Mutating a minibinder against 5-formyltetrahydrofolate cyclo-ligase

The target is 5-formyltetrahydrofolate cyclo-ligase, an enzyme of folate metabolism. Its sequence, possibly one domain of the protein, is: MSKKKEPQEQPITDISVYVAALQMTYRPASTPAEATHFFSTEEVVQAIKEIDSSAKVSPIQVFEALRQAGFDFCNRPASHGLSFKWMFRER

The starting minibinder has 94 residues: SNFNLFKMTKKDLKKLRNDLKEEFPDFEFFFEVIGASKGKSYDEIDGDAELTALLKYKGRFFENKLRYKIQSYDELYDDIEEAVNEVLEEVENQ

The two are predicted to dock like this:
Amino acid sequence: MSKKKEPQEQPITDISVYVAALQMTYRPASTPAEATHFFSTEEVVQAIKEIDSSAKVSPIQVFEALRQAGFDFCNRPASHGLSFKWMFRER
Amino acid sequence: SNFNLFKMTKKDLKKLRNDLKEEFPDFEFFFEVIGASKGKSYDEIDGDAELTALLKYKGRFFENKLRYKIQSYDELYDDIEEAVNEVLEEVENQ
């Protein structure tokens, strides 16, 4: 009864190629100490749109693609941040 | 009535996450707000925004179980506590 409805049914761009492109520069970090960069899910969405401005990319799709690619995330002790951050390590 | 005054801010959600961590110290809680309006101040949350609350327990993430409409503090706490109990049951029953 209280099931949440899916927000849309439009075809969504397969983003695996864009995640692979990000991996040319970054690899997954397992801990905050190993990470060189911390990005929110929305920041990764924006990075993909900078590669391809016509891409129809959702935060959920990015979350799942990053998890599938082995990326992990953490809570940052940023003074104003709520959202968790993906841990990226520059190659 | 004042029912429309049950707005949550990002500061309130941070307090909620901290309170949940204190109550359930074996869990880690990760929040992300989806659907926030662009151009709003840092603390404001769109009335239609949803909260993704991810739980980590015993080294495992429990994803995709925890998308909520942003409601009062008490309603969110109760919903997330229910999710905590579901994770505990899942782990005990495997």

The target site combines helical residues, including T41, E42, I60 and F63, with loop residues, including F73, N75, L82 and F84. All structures and outcomes here are computed, and none has been tested experimentally.

Round 1 makes L13D in the binder's first helix, where leucine rests against target L82. If L13D is engineered into this binder, the target is predicted to find it a looser partner. No reliable pose emerges, perhaps because a charge suits this nonpolar contact poorly. The start remains the running best.

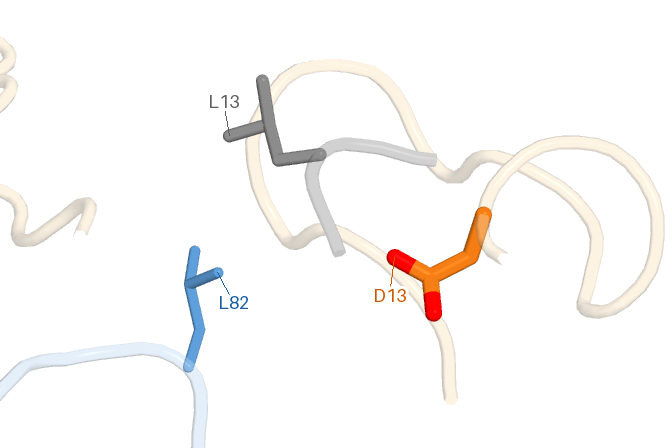
L13D laid onto the earlier pose near target L82, with the old side chain gray, the new one orange and target residues blue. The close-ups each come from a single predicted structure, whose polar contacts are dashed; the description keeps to bonds found in a majority of the models.

Round 2 makes L54M/E63D in the binder's loops. L54 lies against target F63, F73 and F84, while E63 grazes target F63. The binder bearing both is predicted to perform like the running best, which stays. Methionine keeps F63 and F84, apparently an adequate hydrophobic substitute, and aspartate makes no lasting contact.

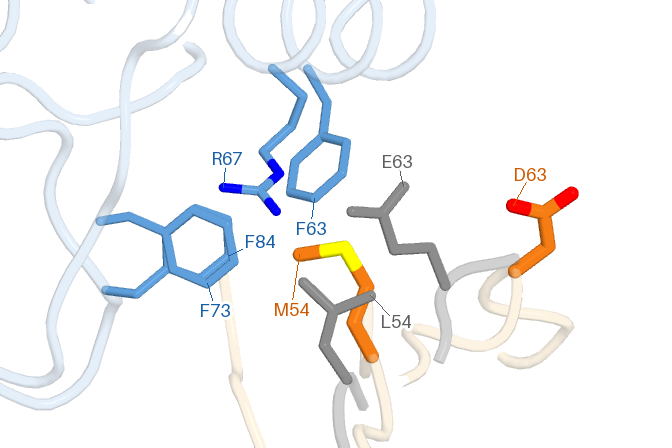
L54M/E63D with target F63, R67, F73 and F84.

Round 3 makes T52L in the second strand, where threonine has no steady target partner. With T52L, predicted affinity rises sharply, and the mutation is carried forward. Leucine reaches target I60, plausibly burying more nonpolar surface, while binder E32 and I34 gain contacts with target S40 and E42.

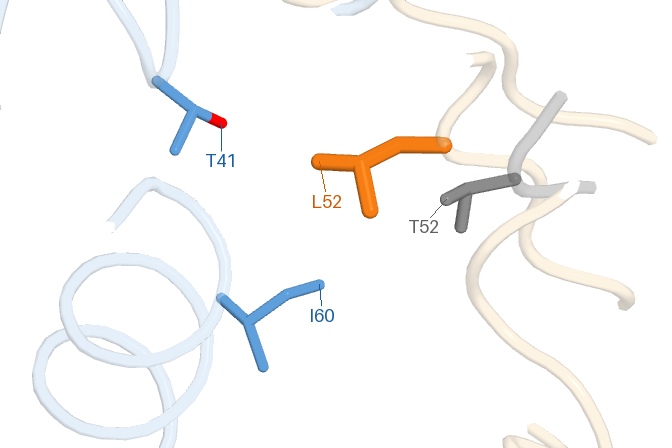
T52L with target T41 and I60.

Round 4 makes F31W in the first strand. F31 touches target L82 and shares a backbone hydrogen bond with target F84. Carrying F31W, the design is expected to bind no differently, and it is set aside. Tryptophan keeps both interactions, suggesting room for a larger ring but no benefit.

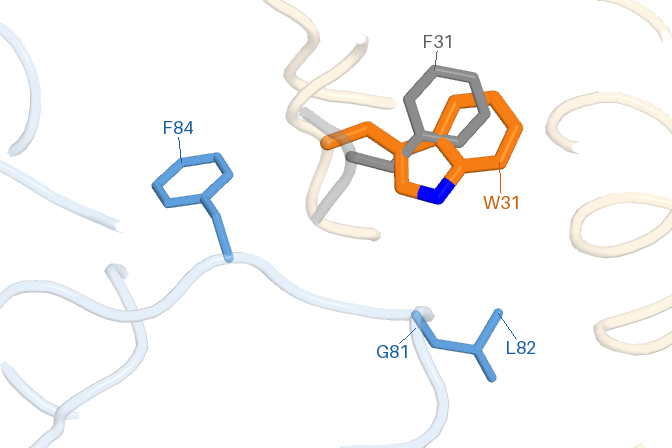
F31W with target G81, L82 and F84.

Round 5 makes V33K/L66W. V33, in the first strand, brushes target E42, L82 and S83, and loop residue L66 sits against target I60 and F63. If these are introduced, the target is expected to find the binder a far looser partner. The variant cannot be placed reliably, and either the charge or the bulk could be responsible.

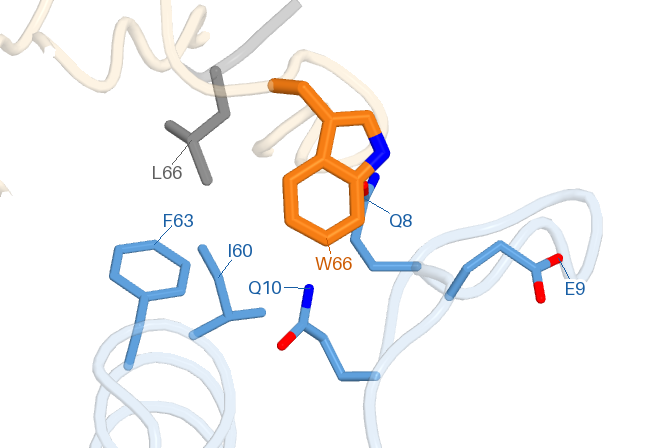
L66W with target Q8, E9, Q10, I60 and F63.

Round 6 makes F31L/L54F, changing the strand residue beside target L82 and F84 and the loop residue now against target F63 and F73. The binder bearing this pair is predicted to greatly underperform the running best. L31 keeps L82 but loses the backbone bond, and F54 trades F73 for F84. Disturbed strand pairing may contribute, though neither mutation is tested alone.

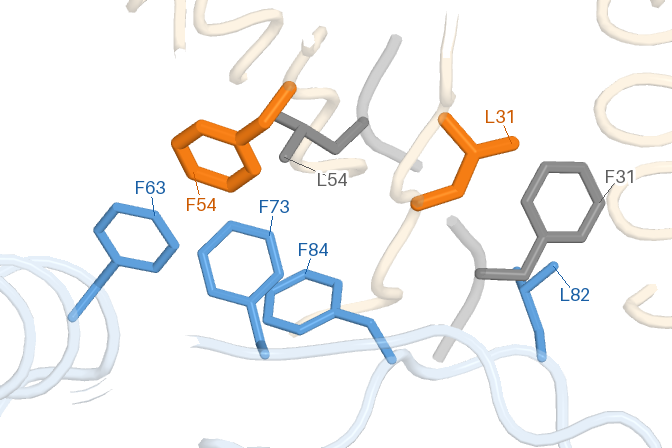
F31L/L54F with target F63, F73, L82 and F84.

Round 7 makes F30V in the first strand, where the ring spans target F73, C74, N75 and F84. With F30V, computed affinity falls steeply. No dependable pose remains, possibly because a short, branched side chain fits this surface badly.

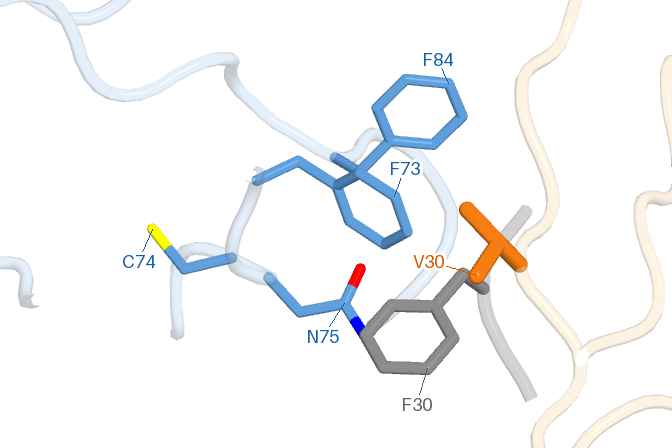
F30V with target F73, C74, N75 and F84.

Round 8 makes R17A/L54P. From the first helix, R17 hydrogen bonds to the backbone of target G81 and L82, while L54 touches target F63 and F73. Carrying both, the design is predicted to be a much stronger binder and becomes the running best. A17 has no steady contact, but P54 meets F63, F73 and F84, and binder F31 gains a backbone bond to target S83. Proline may stiffen the loop against the aromatic rings, although the credit belongs to the pair.

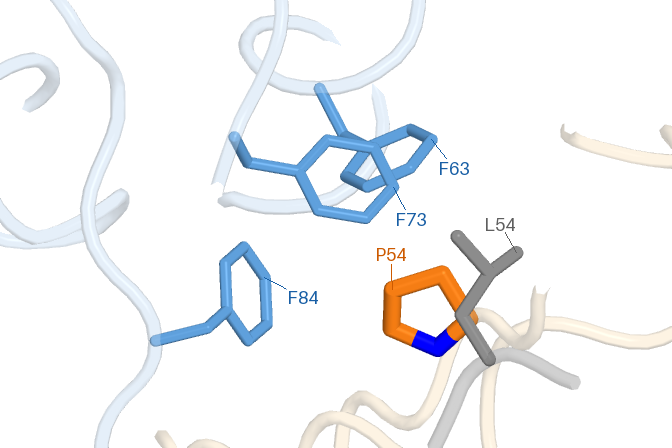
L54P with target F63, F73 and F84.

Round 9 makes K14V/F31Q, at helix and strand positions that both touch target L82. If these are built in, the target is predicted to find the binder an essentially unchanged partner, and neither is kept. Valine still touches L82, while glutamine retains only the backbone bond to F84. The backbone may matter more than the ring at position 31.

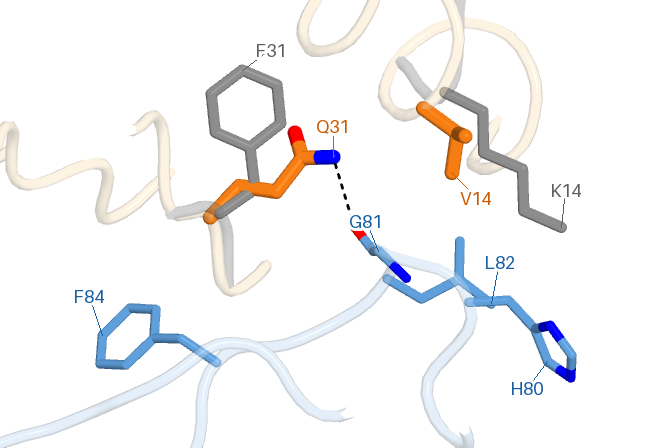
K14V/F31Q with target H80, G81, L82 and F84.

Round 10 makes P54D, replacing the proline against target F63, F73 and F84. The binder bearing P54D is predicted to fall far short of the running best. It has no trustworthy pose, probably because burying a carboxylate among phenylalanines is costly.

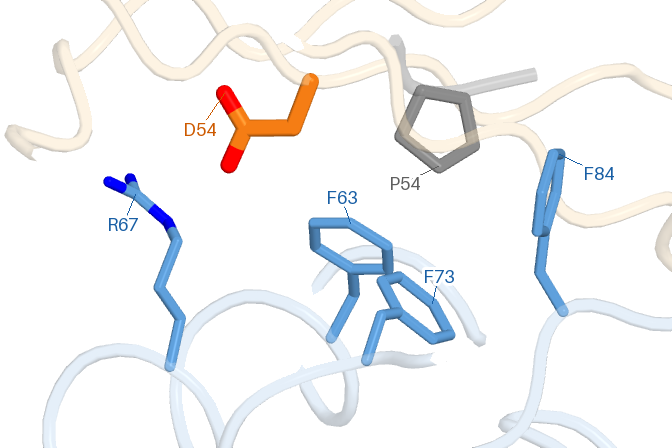
P54D with target F63, R67, F73 and F84.

Round 11 makes K10R/F29I. Helix residue K10 skims target L82, and strand residue F29 bonds through its backbone to target N75. With K10R/F29I, modelled affinity stays about where it was, and the running best stands. Both contacts persist, and neither appears to need the original side chain.

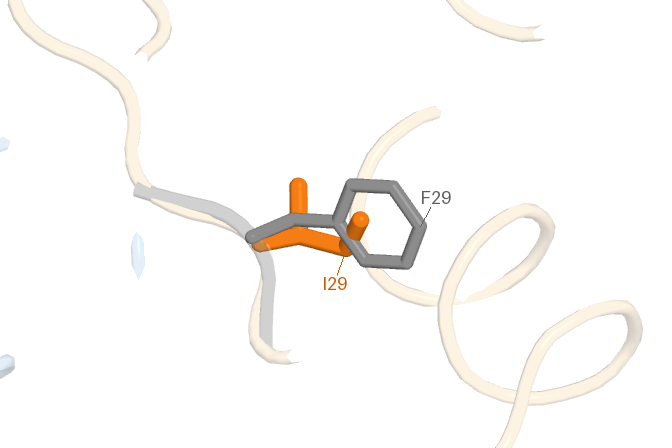
F29I, with no target residue near enough to draw.

Round 12 makes P54Q, again at the proline facing the target's phenylalanines. Carrying P54Q, the design is expected to be a much weaker binder. Glutamine touches F63 and F73 but not F84, and binder K56 loses its salt bridge to target D72. A polar, flexible residue may unsettle the loop and its neighbours.

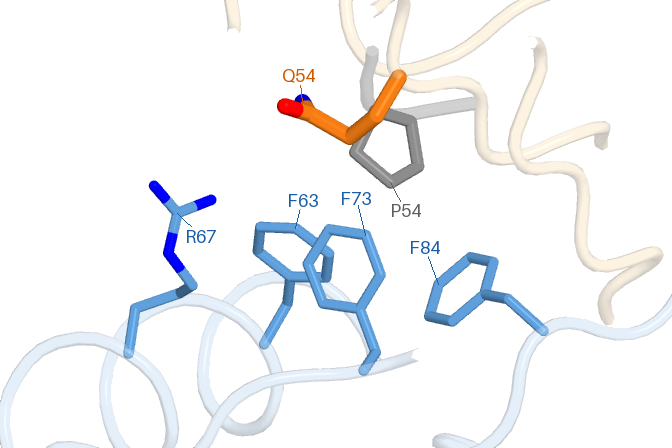
P54Q with target F63, R67, F73 and F84.

Round 13 makes E32F/P54L, changing that same proline along with a first-strand glutamate. E32 touches target S40, T41 and F84, and hydrogen bonds to the T41 side chain and the backbone of T41 and E42. If both mutations are made, the target is predicted to find the binder a far looser partner. No pose is reliable. Phenylalanine cannot form those bonds, but removing proline may also contribute.

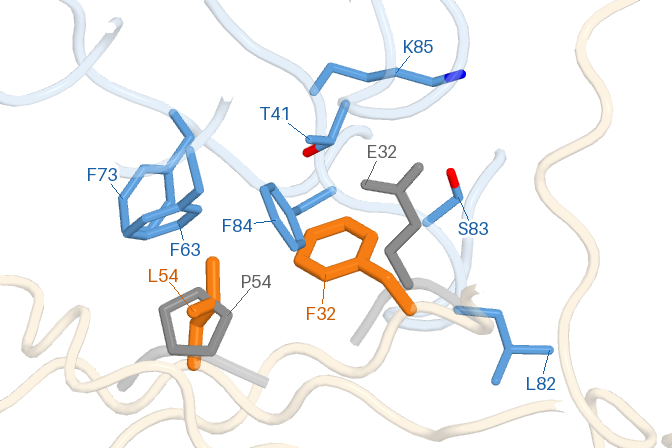
E32F/P54L laid onto the earlier pose, with target residues including T41, F63, F73 and F84.

Round 14 makes K14E/F30S. K14 leans on target L82, and F30 covers target F73, C74, N75 and F84. The binder bearing both is predicted to perform like the running best, which is retained. E14 only grazes L82, while serine keeps F73 and F84. A ring is thus dispensable at position 30 here. The contacts do not explain the contrast with valine, which was tried in a different background.

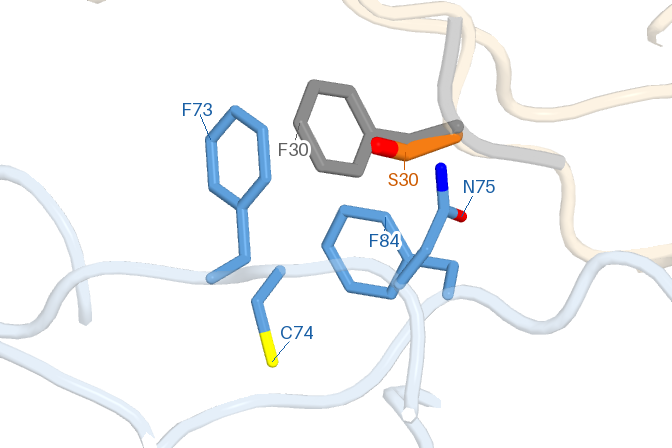
F30S with target F73, C74, N75 and F84.

Round 15 makes E32T/F61Y. E32 hydrogen bonds to target T41 and E42, and loop residue F61 lies against target F63, R67 and F73. With E32T/F61Y, predicted affinity falls sharply. Tyrosine keeps the same partners, whereas threonine retains only target F84. The lost hydrogen bonds are the likelier cause, though the mutations are not separated.

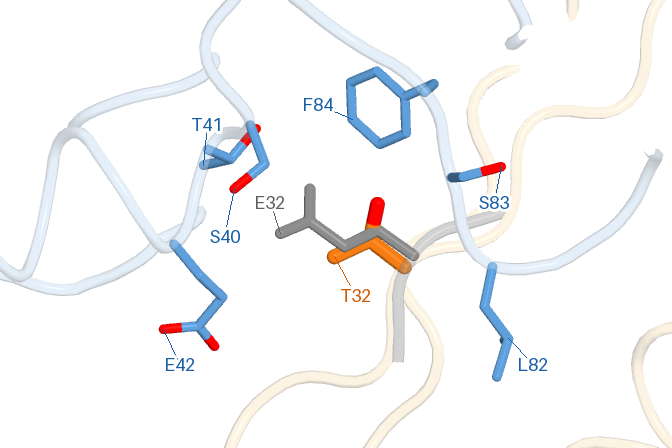
E32T with target S40, T41, E42, L82, S83 and F84.

Round 16 makes F30S/L52T. F30 covers target F73 to N75 and F84, and L52 now touches target T41, F63 and F84. Carrying both, the design is predicted to be a far weaker binder. S30 touches F84 and bonds to N75, T52 loses T41, and binder F29 loses its bond to N75. Since F30S is tolerated alongside K14E and T52L helps alone, losing leucine is the likely cause.

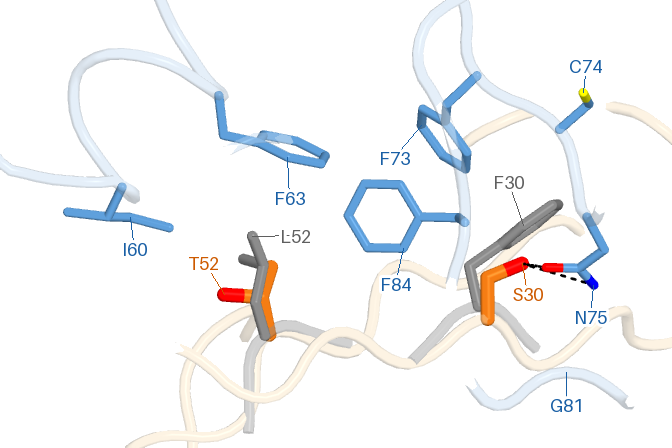
F30S/L52T with target residues including I60, F63, F73, N75 and F84.

The best design overall comes from round 8, carries R17A/T52L/L54P, and is predicted to bind far better than the start: SNFNLFKMTKKDLKKLANDLKEEFPDFEFFFEVIGASKGKSYDEIDGDAELLAPLKYKGRFFENKLRYKIQSYDELYDDIEEAVNEVLEEVENQ

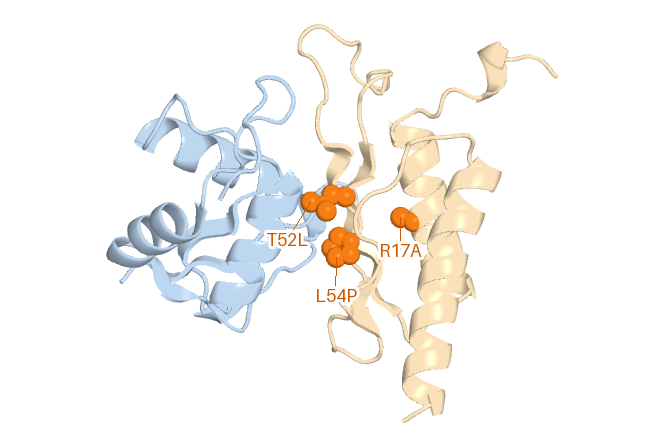
The final complex, with the target pale blue, the binder pale orange and side chains that differ from the start as orange spheres.

The predictions favor a binder that covers target F63, F73 and F84 with nonpolar side chains: leucine at 52 and proline at 54, the latter introduced with alanine at 17. They also favor a first strand whose backbone bonds to target N75, S83 and F84, probably with glutamate at 32 to hydrogen bond around target T41. Binder positions 10, 14, 29 and 31 tolerate some variation. The changes to avoid are aspartate or glutamine at 54, threonine at 52, valine at 30 and aspartate at 13, along with the pairs V33K/L66W and F31L/L54F.